# Side-chain substitutions in a minibinder against an AbiEii toxin

The target is the nucleotidyl transferase AbiEii toxin of a type IV toxin-antitoxin system from Bacillota.

Target sequence: MDINEMIDMYMEDGLTRELAAARVCQDVVLKAISIGPLNRNVTIKGGVVMRSITNNNRRATRDIDLDFIHYSISDESIRLFVEKLNCIDGLNIAITGDIKELKHQDYHGKSIEVLITDESGNSISSKIDIGVHKDLDVEQEEYCFDVCMDENGASLLKNTVEQSFTEKLRSLLIFGSNSRRYKDIYDMYYQKTVAKRDKLLNLIDHYIFSDSGMRENTMGEIITRVSNTFKDKQYLKRVDSSRQRWVDDDINEIADAIVKYLSDLNVL

Starting binder sequence: QDESFVVKFDDDNAYVYFIFEDGKLYVIRRFTTSEGEIKIFYFEYDPDYDGLDEEDYREFIEELREEAERQRREQ

In silico complex, binder last:
Amino acid sequence: MDINEMIDMYMEDGLTRELAAARVCQDVVLKAISIGPLNRNVTIKGGVVMRSITNNNRRATRDIDLDFIHYSISDESIRLFVEKLNCIDGLNIAITGDIKELKHQDYHGKSIEVLITDESGNSISSKIDIGVHKDLDVEQEEYCFDVCMDENGASLLKNTVEQSFTEKLRSLLIFGSNSRRYKDIYDMYYQKTVAKRDKLLNLIDHYIFSDSGMRENTMGEIITRVSNTFKDKQYLKRVDSSRQRWVDDDINEIADAIVKYLSDLNVL
Amino acid sequence: QDESFVVKFDDDNAYVYFIFEDGKLYVIRRFTTSEGEIKIFYFEYDPDYDGLDEEDYREFIEELREEAERQRREQ
Repeated sequence: MDINEMIDMYMEDGLTRELAAARVCQDVVLKAISIGPLNRNVTIKGGVVMRSITNNNRRATRDIDLDFIHYSISDESIRLFVEKLNCIDGLNIAITGDIKELKHQDYHGKSIEVLITDESGNSISSKIDIGVHKDLDVEQEEYCFDVCMDENGASLLKNTVEQSFTEKLRSLLIFGSNSRRYKDIYDMYYQKTVAKRDKLLNLIDHYIFSDSGMRENTMGEIITRVSNTFKDKQYLKRVDSSRQRWVDDDINEIADAIVKYLSDLNVL
Repeated sequence: QDESFVVKFDDDNAYVYFIFEDGKLYVIRRFTTSEGEIKIFYFEYDPDYDGLDEEDYREFIEELREEAERQRREQ
């Protein structure tokens, strides 16, 4: 099956050609990691996970986010990682351009662009953002991703929903009403329905209360900060009208539900 | 709209500054811990990390610029 045939399959499911191409690229990379020698050295995170667990085409993503586990993010190690992705017959995967550094308060990683080509000369490209999973005590979850080229899927590690919720909550606390991660509000609204309470509370303690880079030390402080952010009407208007929106529920109901959820976690 | 600016957002005992200079946006986050230690974090803003396309990022820069102008007029 060539790249264009795989794109056509996703376009029949309702994706634009651009998003279908991104999805095929994601599927190829996920499958290549899963059958390659570094399958236990990667955990999948971000939008690929959210799209998969929601099974919702509106939660589309263009990029691939992952962290290395017990594997270096040196340029040489990243080039070797990509070389090892060349394990699917009929496909070639190569880095294009420069390996770029990503710098953020909470994230030091690299960004690469990969080009995938088939024997017919078709090509697709995507960005892969690569970090390091440093908190080895934070459990990663075994998960089988659906991929278009293999009915058996791609079995990989991924971030848990509790880790994802906590990282989104942390980002929201850092920036408050200056946050531009509007998709995170909708993600958290979904994630509250599936997150396990005890796991989530442990991760909040780990990533927020035990982190000297955060100012919140209690659930009460978290609830107050989030409530104040959601009282900012201009912020809520930006979330409500954002191109990142993938949930149809009323924005005020979403905001109230998130605050209530956090309050319910604060039961003695 | 290449003019540089600085805008400050106060949030209780913490500050977030956005600094726009030479086409790049920078963030300073400063707060005081419950133990009295001052923490300062500095980084270049990455719109891709927040999922902003080029249009969203331009809109964000303009919103920050308008707030910076408002703050200058008040002082």

All structures and effects on binding described here are computer predictions, not measurements.

## 1. Asp50 to Glu

Changing the binder's loop residue Asp50 to Glu is favored by the calculation, and this design replaces the start as the incumbent. Asp50 lies against target Arg180 and Arg181 and forms a salt bridge with the latter, whereas Glu50 rests on target Phe175. Binder Phe18 and Tyr45 also come into contact with Phe175, and binder Asp46 gains a hydrogen bond to the backbone of target Lys103. Better coverage of the hydrophobic ring may outweigh the lost ion pair.

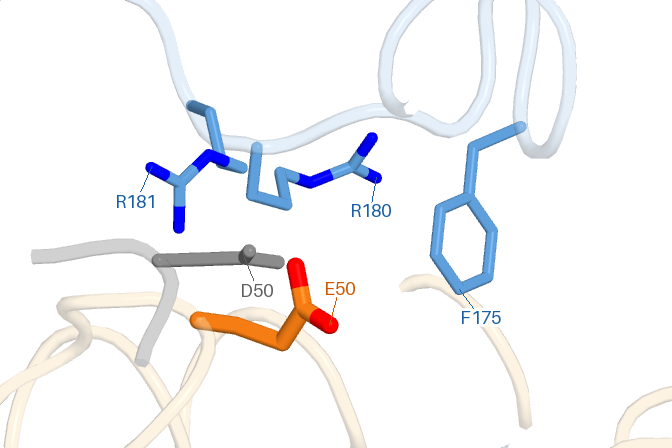
Asp50 to Glu, with the old side chain in gray, the new one in orange, and target Phe175, Arg180 and Arg181 in blue. Here and below, any dashes link polar atoms that lie close in one sampled model; the text counts only contacts that most of the models share.

## 2. Phe60 to Tyr

The design with Phe60 to Tyr, in the binder's helix, is inferior by the score and is set aside. Both rings lie against target Arg180, and tyrosine adds a hydrogen bond to the backbone of target Asn178. The contacts do not explain the decline, although the new bond may not repay the cost of removing water from the hydroxyl.

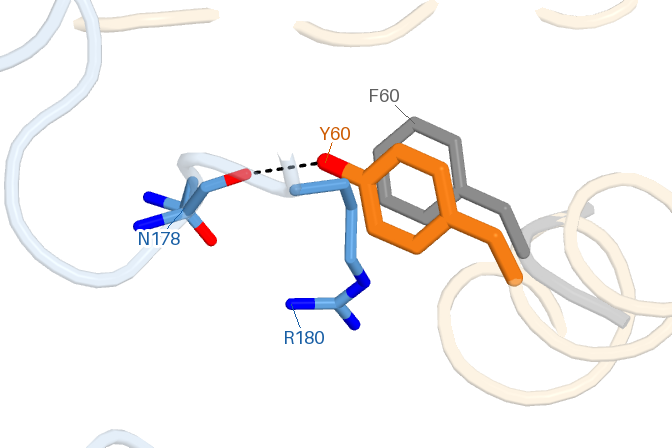
Phe60 to Tyr, beside target Asn178 and Arg180.

## 3. Tyr45 to Glu

Tyr45 to Glu, in a binder loop, is computed to be strongly unfavorable, so the incumbent stands. Tyrosine covers target Phe175, while glutamate finds no stable partner and the binder shifts on the target. Binder Arg29 loses its hydrogen bond to the backbone of target Gly213 and ends up near the like charges of target Arg215 and Arg225. A carboxylate is probably a poor substitute for a ring on this hydrophobic patch.

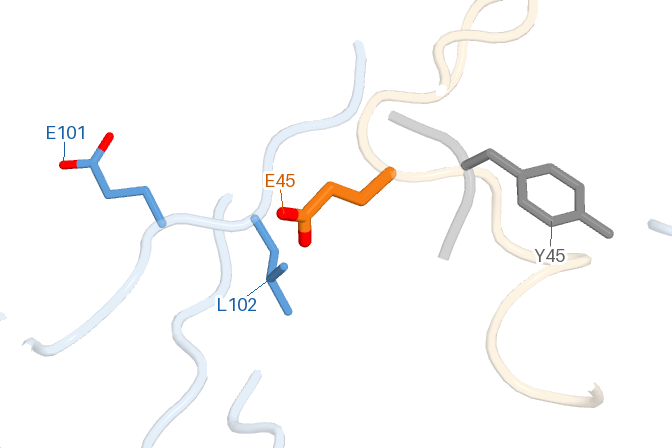
Tyr45 to Glu, with the old binder superimposed on the new pose and target Glu101 and Leu102 drawn.

## 4. Asp11 to Glu

In the binder's first strand, Asp11 to Glu is computed to be neutral and is not retained. Either acid forms a salt bridge with target Arg225 and a backbone hydrogen bond to target Arg215. The longer glutamate also makes a hydrogen bond to target Ser177, with no evident benefit.

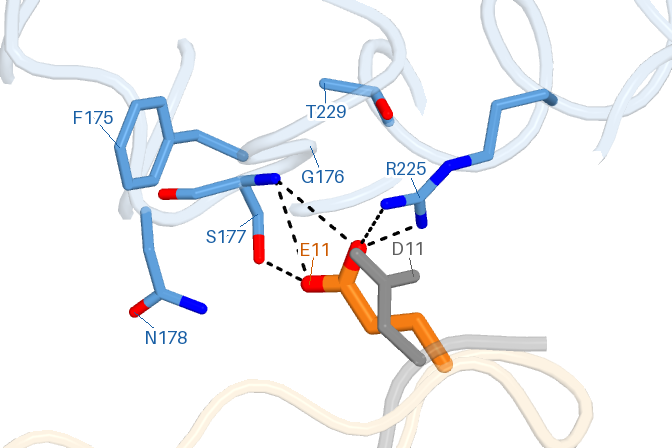
Asp11 to Glu, near target Ser177, Asn178 and Arg225.

## 5. Asp12 to Gly and Glu50 to Met

Two binder loop substitutions, Asp12 to Gly and Glu50 to Met, together leave the score about level, and neither is kept. Glycine gives up the hydrogen bonds of Asp12 to target Arg215 and Asn228. Methionine stays on target Phe175 and makes a backbone hydrogen bond to target Arg181, while binder Glu55 gains a salt bridge with target Arg243. Reach may matter more than charge at position 50, but the two substitutions could also be offsetting each other.

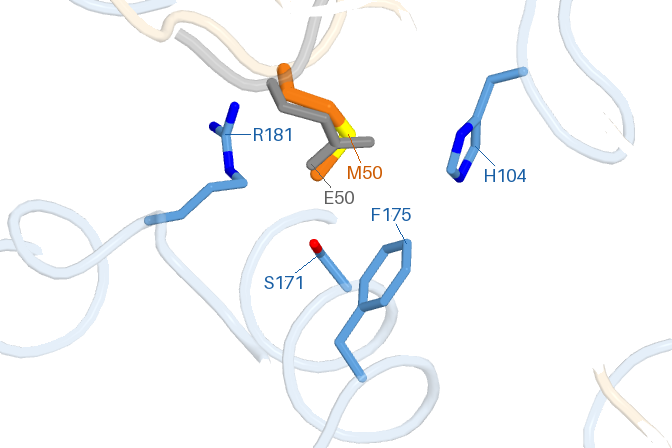
Glu50 to Met, with target His104, Ser171, Phe175 and Arg181.

## 6. Ala14 to Ile

Ala14 to Ile, in the binder's second strand, is superior by the score and joins Glu50 in the incumbent. Both residues touch target Arg215, but isoleucine offers more hydrocarbon to the arginine's aliphatic stem. Nearby, binder Asp11 gains hydrogen bonds to target Ser177 and moves its backbone hydrogen bond from target Arg215 to Arg225. The benefit plausibly comes from fuller packing, this polar rearrangement, or both.

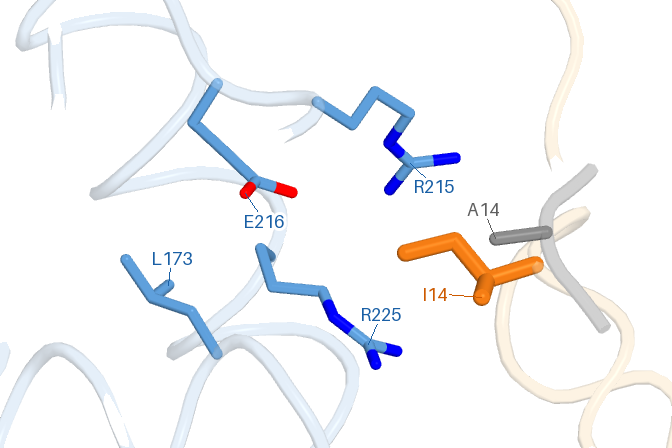
Ala14 to Ile, among target Leu173, Arg215, Glu216 and Arg225.

## 7. Phe18 to Ile

Phe18 to Ile, also in the binder's second strand, is strongly disfavored by the calculation, and phenylalanine stays. The ring reaches target Phe175 and Asn178, whereas isoleucine makes no lasting contact. Binder Val27 also leaves Phe175, and binder Asp11 loses its hydrogen bonds to target Ser177. The shorter, branched side chain seems unable to span the gap to this part of the target.

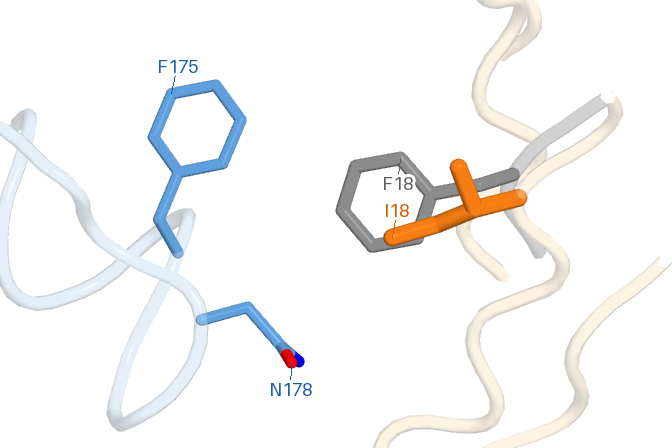
Phe18 to Ile, opposite target Phe175 and Asn178.

## 8. Arg29 to Thr

With Arg29 to Thr in the binder's third strand, the design is far inferior by the score and is dropped. Arginine lies along target Ile174 and donates hydrogen bonds to the backbones of that residue and target Gly213. Threonine only grazes Ile174, and binder Val27 and Glu50 both lose contact with target Phe175. Arginine's length and guanidinium group probably provide an anchor that a short polar residue cannot.

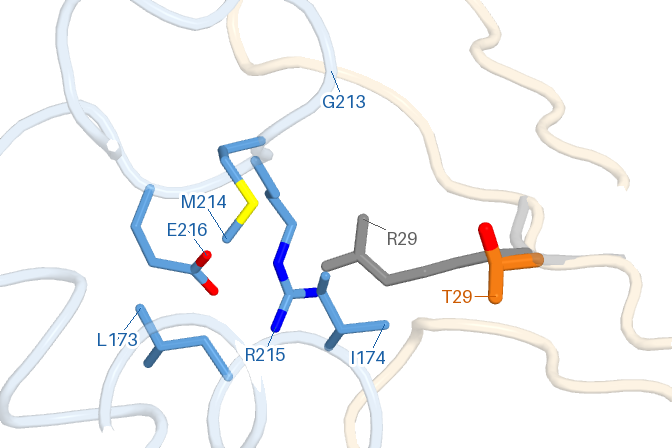
Arg29 to Thr, with target Ile174, Gly213 and their neighbors.

## 9. Phe41 to Ser

The calculation is indifferent to Phe41 to Ser in the binder's fourth strand, so the incumbent is unchanged. Phenylalanine sits against target Gly213, while serine just brushes target Gln105. Binder Gly51 also loses a backbone hydrogen bond to target Gln244. Despite its size, this ring appears to add little to predicted binding.

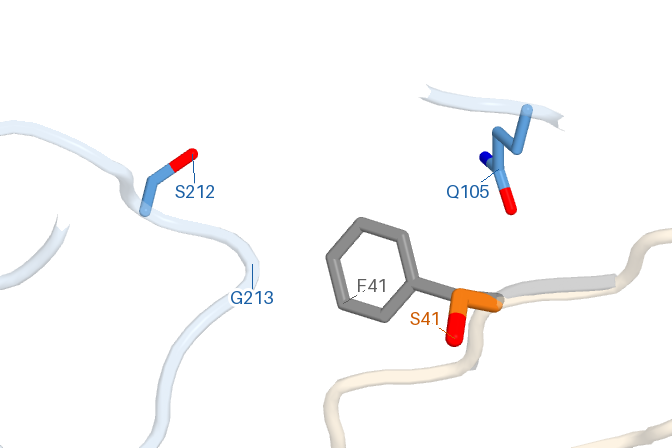
Phe41 to Ser, near target Gln105, Ser212 and Gly213.

## 10. Val16 to Leu and Leu52 to Ile

Val16 to Leu in the binder's second strand and Leu52 to Ile in a loop are together computed to be favorable, and both enter the incumbent. Valine scarcely reaches target Asn178, whereas the longer leucine settles against it and target Phe175. Position 52 contacts target Arg180 with either side chain.

Binder Asp11 gains hydrogen bonds to target Asn178, and binder Asp48 meets target Leu102, although binder Phe18 and Val27 no longer touch Phe175. The added reach of Leu16 is a plausible cause of the gain, but neither substitution is tested alone.

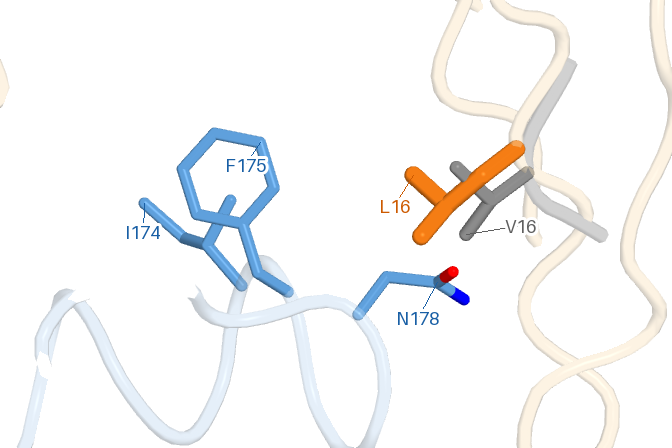
Val16 to Leu, facing target Ile174, Phe175 and Asn178.

## 11. Phe31 to Met

Phe31 to Met, in the binder's third strand, is about equivalent by the score and is not adopted. Methionine covers target Gly213, Met214 and Arg215 just as phenylalanine does. This suggests that a flexible hydrophobic chain serves the target loop as well as an aromatic ring.

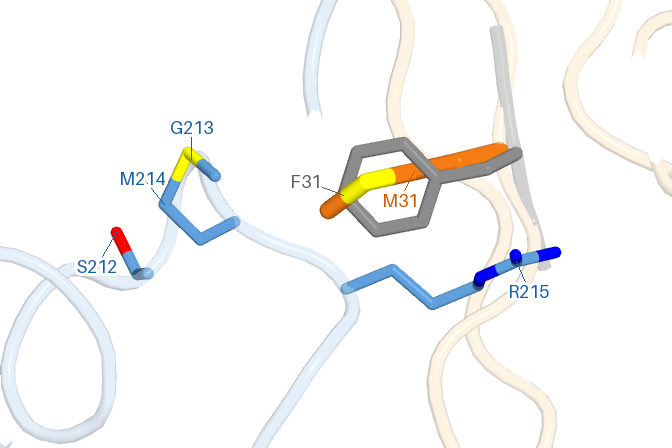
Phe31 to Met, against target Ser212, Gly213, Met214 and Arg215.

## 12. Phe43 to Thr and Ile52 to Tyr

Combining Phe43 to Thr in the binder's fourth strand with the loop substitution Ile52 to Tyr is heavily disfavored by the calculation, and neither is carried forward. Phe43 contacts target His104, Gln105 and Phe175, while threonine keeps only Gln105 and adds a hydrogen bond to its backbone. Tyr52 remains against target Arg180. Binder Glu50 loses its contacts with His104 and Phe175, and binder Arg29 its hydrogen bond to target Ile174. Removal of the ring at position 43 is the likelier cause, though the bulkier Tyr52 may contribute.

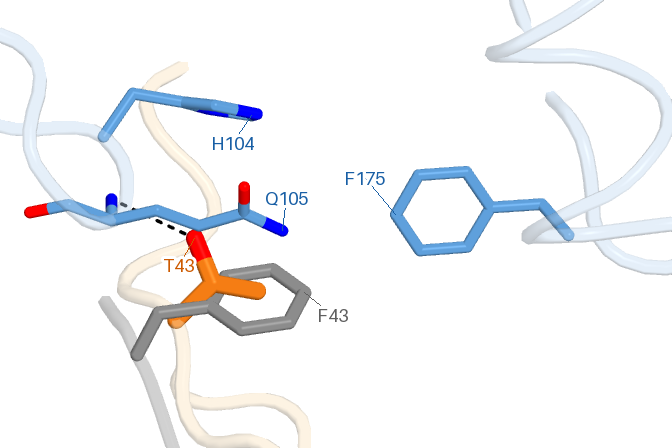
Phe43 to Thr, beside target His104, Gln105 and Phe175.

## 13. Tyr45 to Arg

The binder loop substitution Tyr45 to Arg is computed to be unfavorable, and the incumbent keeps tyrosine. Arginine still lies against target Phe175 and adds a hydrogen bond to the backbone of target Asn178. However, binder Asp11 loses its own bond to that backbone, and binder Glu50 its bond to target His104. Arginine seems to replace the ring only in part while disturbing neighboring polar contacts.

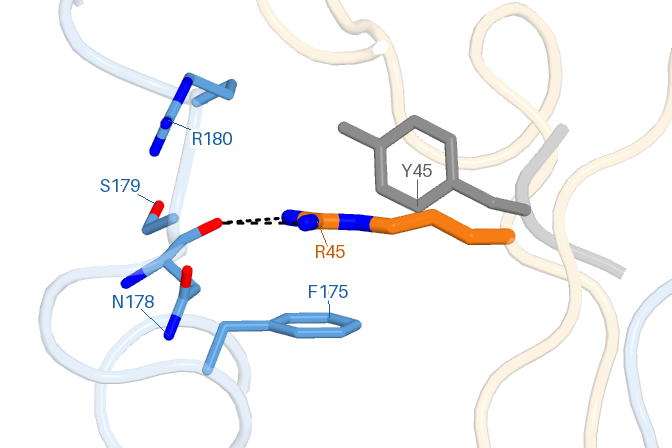
Tyr45 to Arg, with target Phe175, Asn178, Ser179 and Arg180.

## 14. Asn13 to Asp and Tyr45 to Phe

Asn13 to Asp and Tyr45 to Phe, both in binder loops, are jointly neutral in the calculation and are not kept. Position 13 has only marginal contact with target Arg215 in either form. Phe45 preserves the contact with target Phe175, although binder Asp11 loses its hydrogen bond to the backbone of target Asn178. Alongside the glutamate and arginine variants, this suggests that the ring at position 45 matters and the hydroxyl is dispensable.

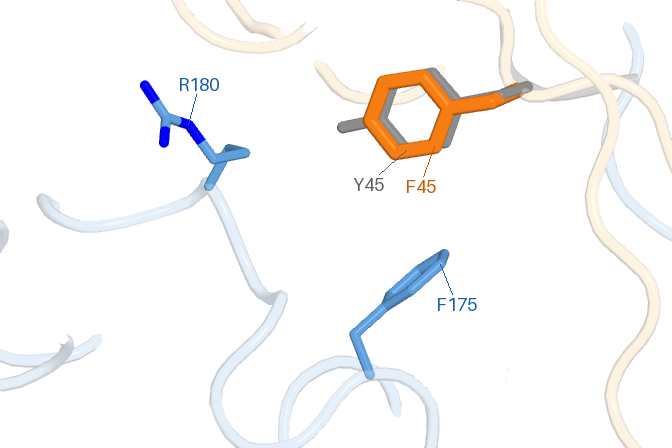
Tyr45 to Phe, next to target Phe175 and Arg180.

## 15. Asp11 to Arg

Asp11 to Arg reverses a charge in the binder's first strand and scores about level with the incumbent, which remains in place. The aspartate's hydrogen bonds to target Ser177 and Asn178 and its salt bridge with target Arg225 give way to a salt bridge with target Asp232. Binder Asp12 switches its ion pair from target Arg215 to Arg225, and binder Glu44 and Glu59 pair with target Lys103 and Arg180, respectively. These new pairings may compensate for the losses.

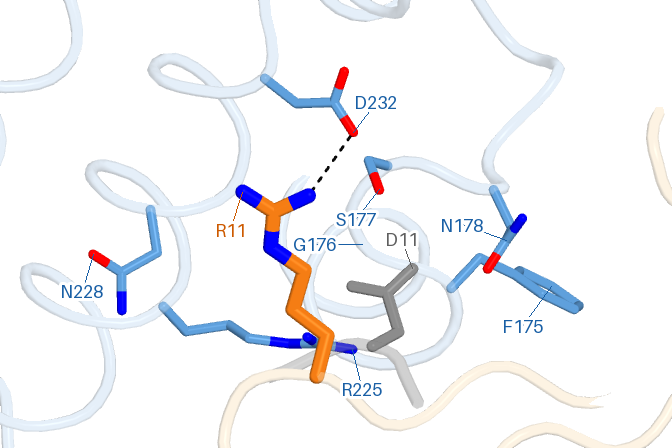
Asp11 to Arg, near target Ser177, Asn178, Arg225 and Asp232.

## 16. Asp11 to Leu and Glu59 to Gln

Asp11 to Leu in the binder's first strand, with Glu59 to Gln in its helix, is neither favored nor disfavored, and the incumbent stands. Leucine makes none of the aspartate's polar bonds and only skims target Phe175 through Asn178 and Arg225. Glutamine gives up the salt bridge with target Arg243. Binder Asp12 again pairs with Arg225, which binder Ile14 now also touches. Neither replaced acid seems essential, perhaps because neighbors can engage the same arginines.

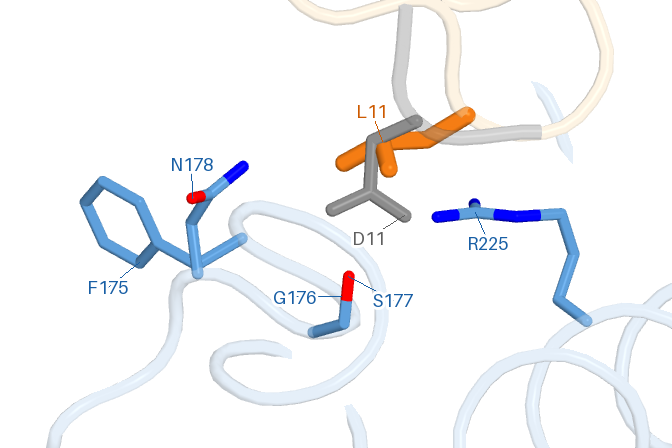
Asp11 to Leu, with target Phe175, Gly176, Ser177, Asn178 and Arg225.

## 17. Ile14 to Arg

Ile14 to Arg, in the binder's second strand, is computed to make little difference and is not retained. Arginine keeps the contact with target Arg215, extends to target Arg225, and adds a salt bridge with target Glu216 and a hydrogen bond to the backbone of target Leu173. Repulsion from those target arginines, and the loss of binder Asp11's bonds to target Ser177, may cancel the gains.

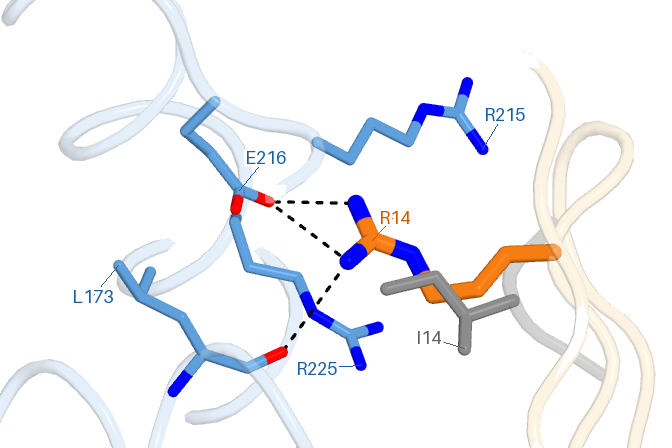
Ile14 to Arg, among target Leu173, Arg215, Glu216 and Arg225.

## The best design and what the predictions favor

Design 10 is the best overall and is far superior to the start by the score. It carries Ala14 to Ile, Val16 to Leu, Asp50 to Glu and Leu52 to Ile, and its interface is predicted with confidence.

Final binder sequence: QDESFVVKFDDDNIYLYFIFEDGKLYVIRRFTTSEGEIKIFYFEYDPDYEGIDEEDYREFIEELREEAERQRREQ

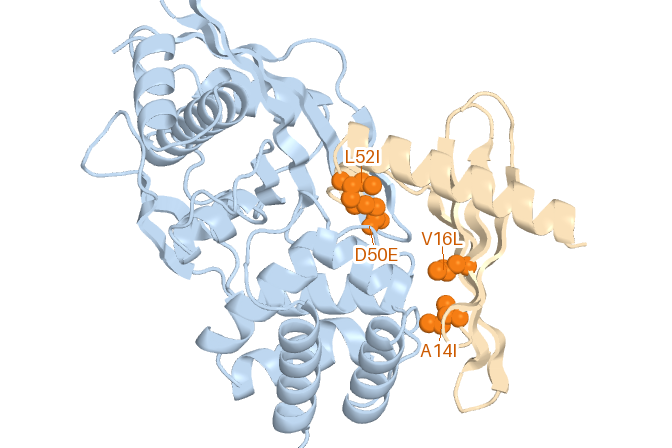
The final complex, with the target in pale blue, the binder in pale orange, and side chains that differ from the start as orange spheres.

The predictions favor a binder that surrounds target Phe175 and nearby Asn178 with aromatic and aliphatic surface. This means Phe at binder position 18, Tyr or Phe at 45 and Glu rather than Asp at 50. Paired substitutions also support Phe43, and Leu16 together with Ile52. Binder Arg29 is strongly preferred to threonine for reaching the backbones of target Ile174 and Gly213. Against target Arg215, position 14 does better with more bulk than alanine, and Ile and Arg fare alike.

The calculation tolerates acidic, basic or hydrophobic residues at binder position 11, Met at 31 and Ser at 41. It disfavors the shorter side chains tried at 18 and 29, either charge at 45, and tyrosine at 60. Added hydrogen bonds and salt bridges do not reliably improve predicted binding, so the predictions argue against trading the packing around target Phe175 for them.